A phenylalanine on a loop stands out in this site on dynein light chain from Sesamum, because every other residue the binder meets lies in a helix. Those helices offer a mix of oily, polar and charged side chains. The binder is a nanobody, with its residues numbered sequentially rather than by an antibody scheme.

Target sequence: MSDYASITSAAQSRGKQVDVKLVEMKRDMMDDAINIAVDALSMFSVHQDVAEYMKKMFDKKHGAPWHCIVGHYFGSYVSHEKDSFIYFHVDNTAVLLYKSGVIVRG

Starting nanobody: QVQLVESGGGLVQAGGSLRLSCAASGFTVEDNFMAWYRQAPGKEREWVAAIDDIDGEPKYADSVKGRFTISRDNAKNTVYLQMNSLKPEDTAVYYCYVRTDGAYWGQGTQVTVSA

The structures and binding effects here are all computed, and none is measured. Each variant is one mutation of the nanobody, made in the best design so far and compared with it.

## Arginine at 59

Q: What does lysine 59 to arginine do in CDR2?

A: It is expected to reduce affinity sharply. Lys59 rests against the target's loop residue Phe44, while the variant cannot be placed reliably. The charge is unchanged, so arginine's broader tip may be the problem.

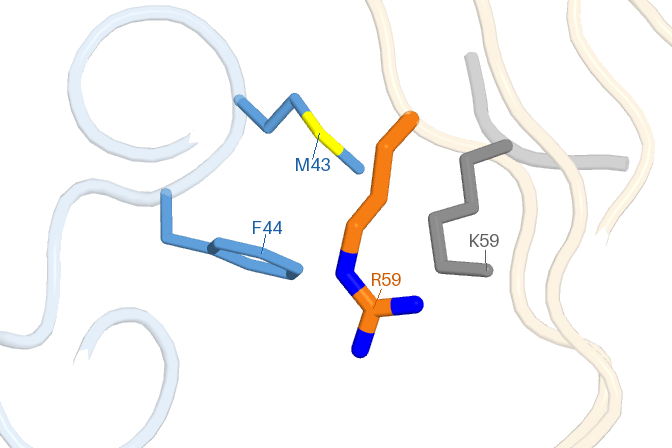
Lysine 59 to arginine near Met43 and Phe44, with the old side chain gray, the new one orange and target residues blue. Here and below, any dashes link polar atoms that lie close in one sampled model; the description keeps to bonds found in a majority of the models.

## Methionine at 33

Q: How does phenylalanine 33 to methionine fare in CDR1?

A: This mutation is expected to reduce affinity. Phe33 lies against target Asp39 and Met43, and with methionine the binding position becomes uncertain. A flexible chain may be a poor substitute for a flat ring.

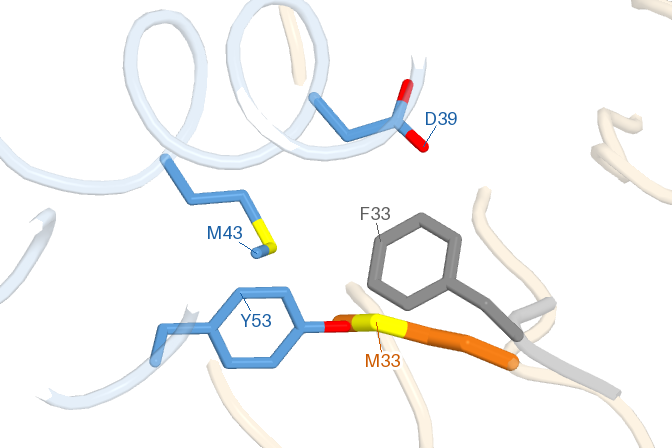
Phenylalanine 33 to methionine, overlaid on the earlier pose, near target Asp39, Met43 and Tyr53.

## Methionine at 53

Q: What about aspartate 53 to methionine in CDR2?

A: Lower affinity is expected. The backbone of Asp53 hydrogen-bonds to target Lys60, and the variant has no dependable pose. Methionine could make that same bond, so the loss may involve aspartate's charge or its influence on loop shape.

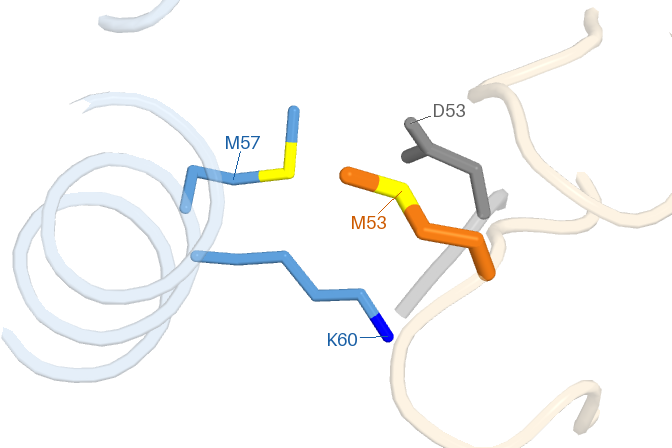
Aspartate 53 to methionine near target Met57 and Lys60.

## Arginine at 54

Q: Next door, what does isoleucine 54 to arginine do?

A: It is expected to reduce affinity greatly. Ile54 nestles against target Tyr53 and Met57, whereas the variant finds no clear placement. A positive charge probably suits neither this oily patch nor the target lysines beside it.

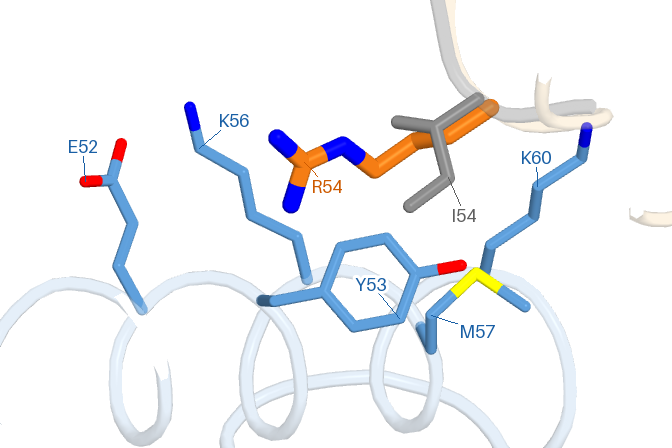
Isoleucine 54 to arginine, overlaid on the earlier pose, near target Tyr53, Lys56, Met57 and Lys60.

## Serine at 33

Q: What follows from phenylalanine 33 to serine?

A: A large drop in affinity is expected, and the modelled complex is unreliable. Serine is probably too small and polar to cover target Asp39 and Met43 as the ring does.

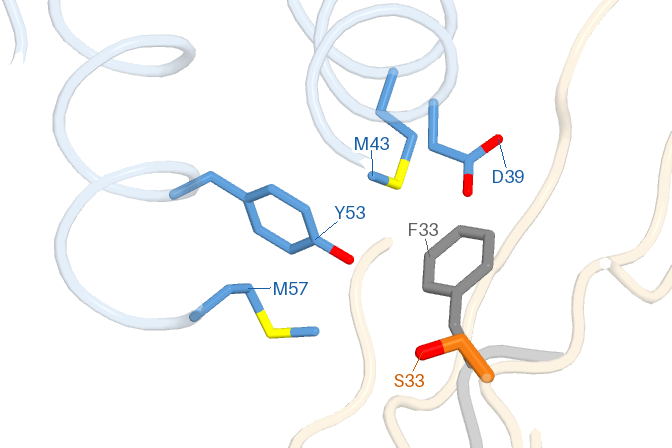
Phenylalanine 33 to serine near target Asp39 and Met43.

## Leucine at 54

Q: How does isoleucine 54 to leucine compare?

A: It is expected to enhance affinity substantially, and Leu54 is carried forward. Leucine keeps the contacts with target Tyr53 and Met57 and also reaches Lys56. The nanobody's Asp53 and Arg99 gain hydrogen bonds to target Tyr53, and Asp53 now touches Met57. Moving the side chain's branch outward seems to let the whole region settle more snugly.

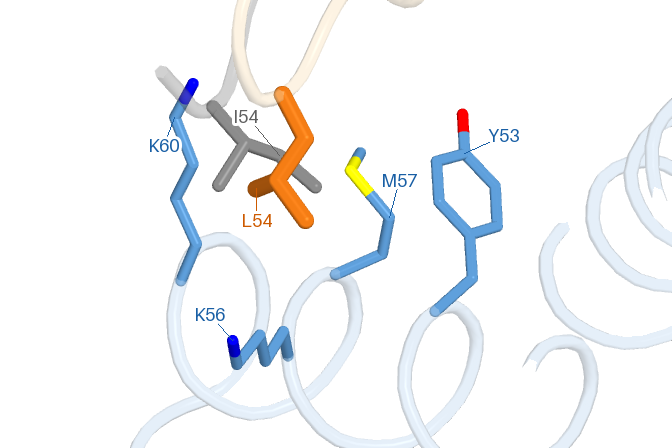
Isoleucine 54 to leucine near target Tyr53, Lys56 and Met57.

## Alanine at 99

Q: What does arginine 99 to alanine do in CDR3?

A: Affinity is expected to fall steeply. Arg99 lies along target Asn35 and Ile36, forms a salt bridge with Asp39 and hydrogen-bonds to Tyr53. Alanine has neither the reach nor the charge for this, which may be why its pose is uncertain.

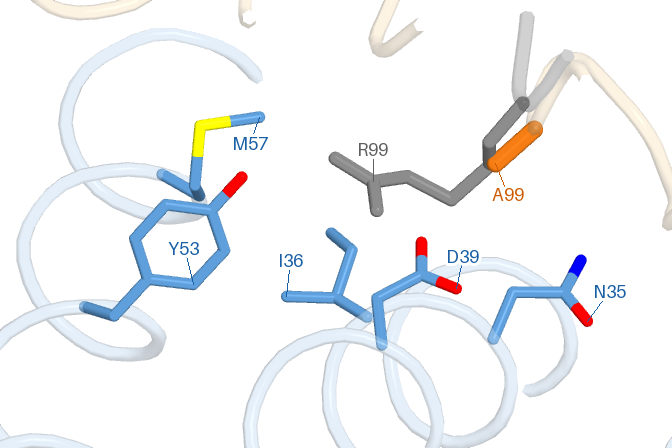
Arginine 99 to alanine near target Asn35, Ile36, Asp39 and Tyr53.

## Glycine at 33

Q: And phenylalanine 33 to glycine?

A: This is expected to reduce affinity severely, with no trustworthy pose. Removing the side chain presumably leaves a gap over target Asp39 and Met43, and may loosen CDR1.

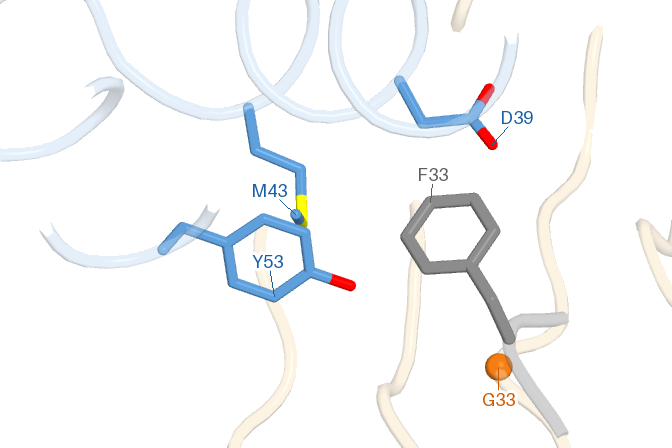
Phenylalanine 33 to glycine, overlaid on the earlier pose, near target Asp39 and Met43.

## Glutamate at 97

Q: What happens with tyrosine 97 to glutamate in CDR3?

A: The variant is expected to reduce affinity greatly. Tyr97 both touches and hydrogen-bonds to target Arg14 and Asp39. Glutamate makes only a salt bridge with Arg14, and the nanobody shifts. Its Asp55 gains a salt bridge with target Lys60, but its Tyr37, Trp47 and Asp52 lose packing. The new charge pairs apparently cannot make up for the ring.

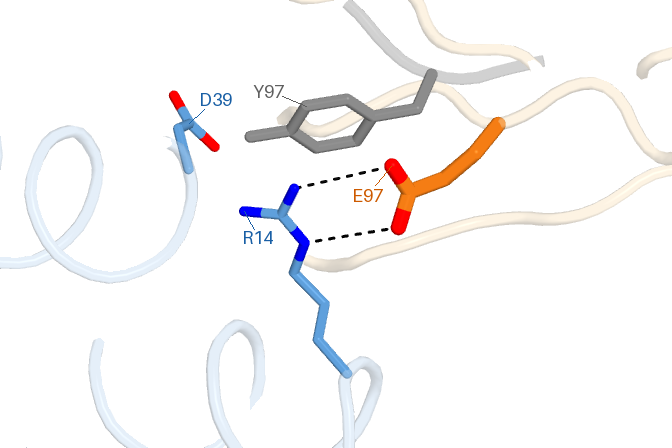
Tyrosine 97 to glutamate near target Arg14 and Asp39.

## Serine at 33, with Leu54

Q: How does phenylalanine 33 to serine behave now that Leu54 is present?

A: A large loss of affinity is again expected, and the placement remains uncertain. Leu54 does not appear to compensate for uncovering target Asp39 and Met43.

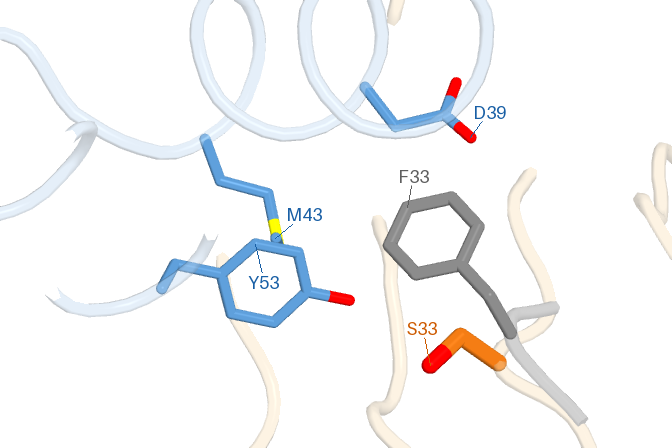
Phenylalanine 33 to serine, overlaid on the earlier pose, near target Asp39, Met43 and Tyr53.

## Phenylalanine at 53

Q: What is the effect of aspartate 53 to phenylalanine?

A: It is expected to reduce affinity sharply. Asp53 now hydrogen-bonds to target Tyr53 and touches Met57, while the variant lacks a credible pose. Together with the methionine result, this suggests that larger, oily side chains fit poorly here.

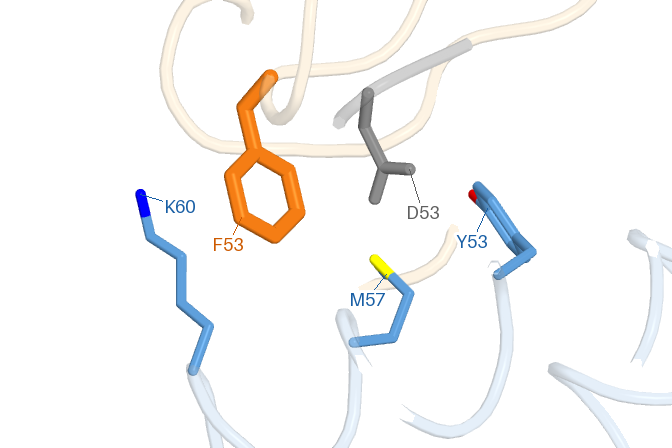
Aspartate 53 to phenylalanine near target Tyr53, Met57 and Lys60.

## Histidine at 99

Q: How does arginine 99 to histidine fare?

A: Reduced affinity is expected. Histidine still touches target Asn35 and Ile36, but loses the salt bridge to Asp39 and the hydrogen bond to Tyr53. The nanobody's Asp53 trades its own bond to target Tyr53 for a salt bridge with Lys60. Histidine, shorter and mostly neutral, seems to do only part of arginine's job.

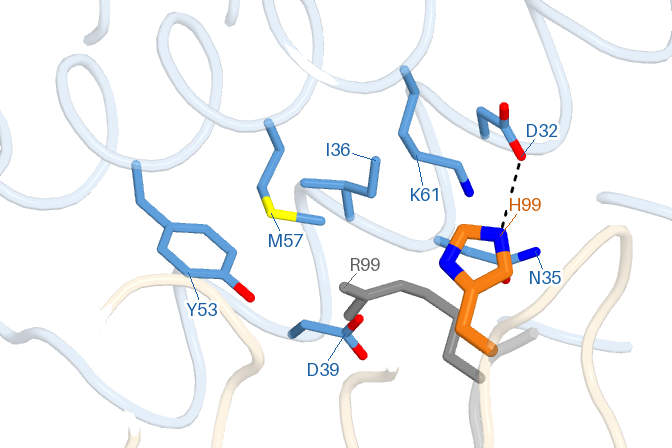
Arginine 99 to histidine near target Asn35, Ile36, Asp39 and Tyr53.

## Tyrosine at 52

Q: What does aspartate 52 to tyrosine do in CDR2?

A: It is expected to reduce affinity. Asp52 touches target Tyr53, and tyrosine extends that contact to Met43 and Phe44. The nanobody's Tyr37 also gains a hydrogen bond to target Ser42. These added contacts leave the decline unexplained.

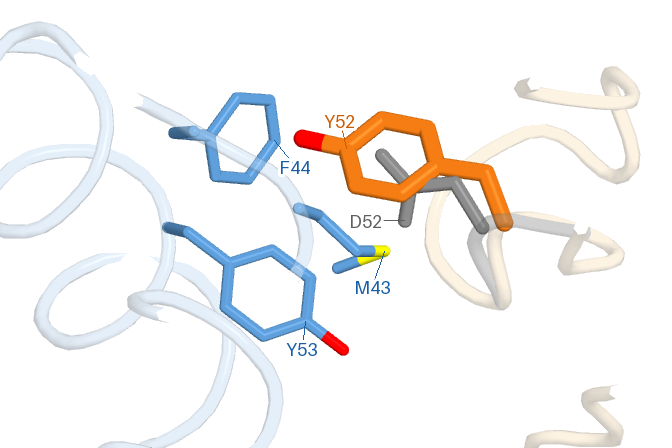
Aspartate 52 to tyrosine near target Met43, Phe44 and Tyr53.

## Phenylalanine at 97

Q: What comes of tyrosine 97 to phenylalanine?

A: This mutation is expected to enhance affinity, so Phe97 stays. The ring still lies against target Arg14, but gives up its hydrogen bonds and its contact with Asp39. Elsewhere, the nanobody's Tyr37 bonds to target Ser42 and its Leu54 backbone to Lys60, while Arg99 loses touch with target Ile36 and Tyr53. These trades do not clearly explain the gain, but suggest that the ring matters more than the hydroxyl.

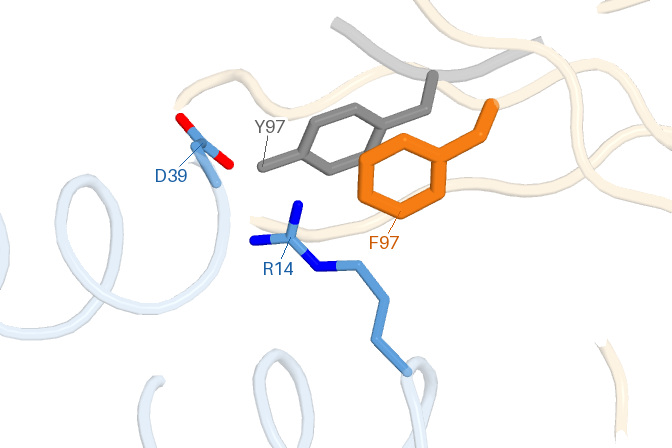
Tyrosine 97 to phenylalanine near target Arg14 and Asp39.

## Glutamine at 99

Q: What about arginine 99 to glutamine?

A: A steep fall in affinity is expected. Glutamine keeps the contact with target Asn35 and removes a positive charge near Arg14, but forfeits the salt bridge with Asp39. The backbone bond from Leu54 to target Lys60 also goes. Every replacement at 99 lacks that salt bridge, which points to its importance.

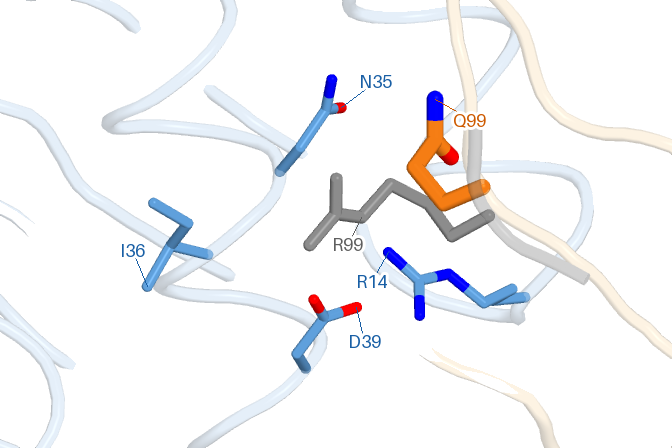
Arginine 99 to glutamine near target Arg14, Asn35 and Asp39.

## Valine at 103

Q: What does alanine 103 to valine do in CDR3?

A: It is expected to enhance affinity, and Val103 joins the best design so far. Alanine touches only target Ala10, whereas valine also reaches Asn35, plausibly filling spare room. The nanobody's Arg99 returns to target Ile36 and moves clear of Arg14, although the hydrogen bonds to target Ser42 and from Leu54 to Lys60 disappear.

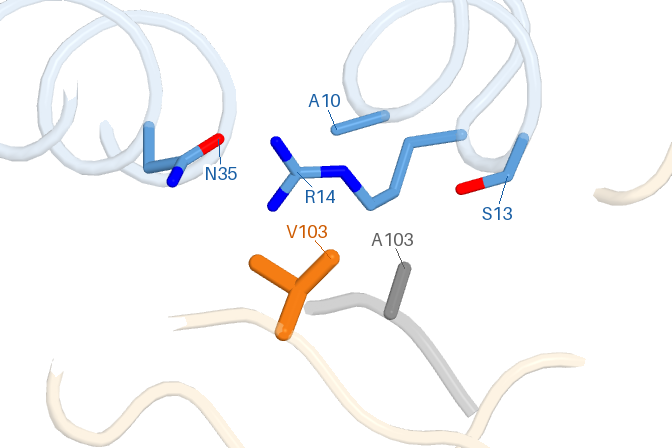
Alanine 103 to valine near target Ala10 and Asn35.

## Arginine at 59, in a new background

Q: How does lysine 59 to arginine fare alongside Leu54, Phe97 and Val103?

A: Once more, it is expected to reduce affinity greatly. Lys59 now lies against both target Met43 and Phe44, and arginine again leaves the pose in doubt, perhaps through crowding.

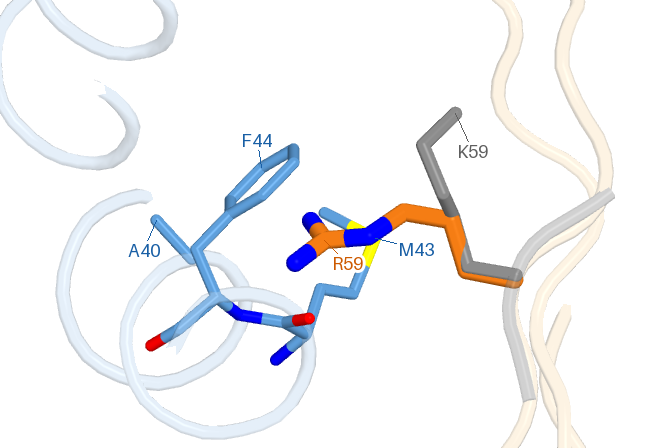
Lysine 59 to arginine, overlaid on the earlier pose, near target Met43 and Phe44.

## Asparagine at 59

Q: And lysine 59 to asparagine?

A: Affinity is expected to stay about the same, and Lys59 is retained. Asparagine only grazes target Phe44 and Tyr53, and the nanobody shifts. Its Trp47 swaps target Ser42 for Phe44, Tyr37 exchanges packing on Arg14 for hydrogen bonds to Arg14 and Ser42, and Asp52 leaves target Tyr53. A positive charge at 59 appears dispensable.

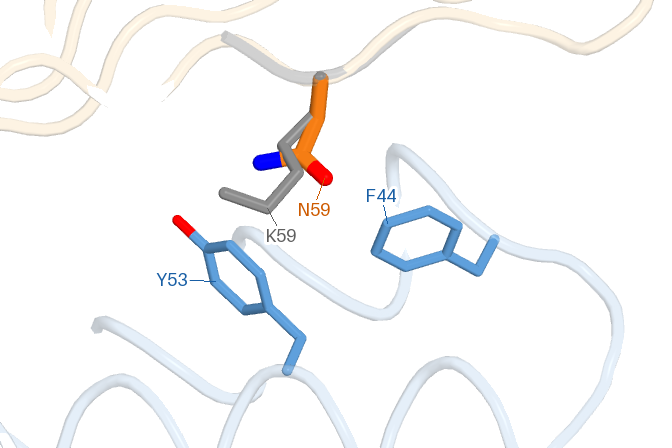
Lysine 59 to asparagine, with the old nanobody overlaid on the new pose, near target Phe44 and Tyr53.

## Serine at 103

Q: What happens with valine 103 to serine?

A: It is expected to reduce affinity sharply. Valine's contacts with target Ala10 and Asn35 give way to a faint brush with Arg14, and the nanobody's Trp105 loses its packing and hydrogen bond with target Ser13. A small nonpolar group here probably helps seat this edge of the interface.

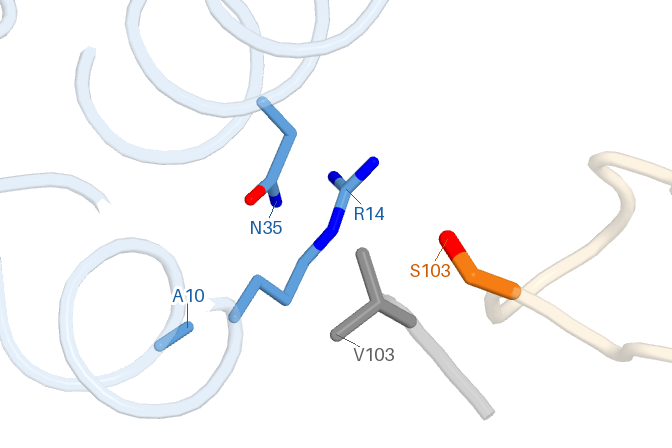
Valine 103 to serine near target Ala10, Arg14 and Asn35.

## What the target favors

The best design overall combines isoleucine 54 to leucine, tyrosine 97 to phenylalanine and alanine 103 to valine. Its modelled interface is confident, and it is expected to bind much more strongly than the starting nanobody.

Final nanobody: QVQLVESGGGLVQAGGSLRLSCAASGFTVEDNFMAWYRQAPGKEREWVAAIDDLDGEPKYADSVKGRFTISRDNAKNTVYLQMNSLKPEDTAVYYCFVRTDGVYWGQGTQVTVSA

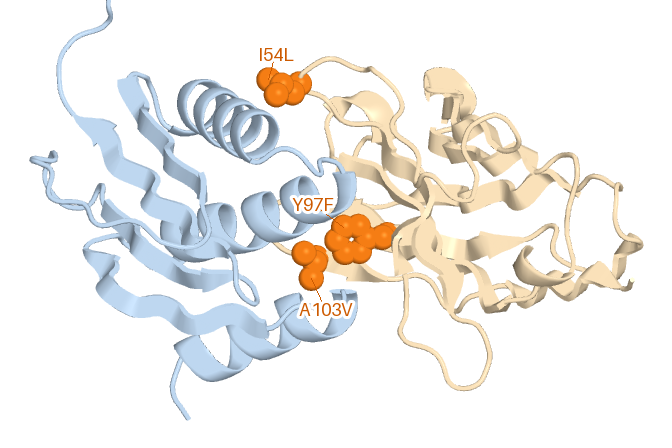
The final complex, with the target pale blue, the nanobody pale orange and the mutated side chains as orange spheres.

The predictions favor well-fitted nonpolar side chains: Phe33 over target Asp39 and Met43, Leu54 against Tyr53, Lys56 and Met57, Phe97 on Arg14, and Val103 between Ala10 and Asn35. They also favor a long, positive side chain at 99, where arginine pairs with target Asp39, and aspartates at 52 and 53. The framework's Tyr37, Trp47 and Trp105 cover target Ser13, Arg14, Ser42 and Met43, though no variant tests them. Position 59 accepts lysine or asparagine.

The predictions argue against shrinking 33 or 99, putting arginine at 54 or 59, adding bulk at 52 or 53, and placing glutamate at 97 or serine at 103. They reward small changes in shape at existing contacts more than large changes in chemistry.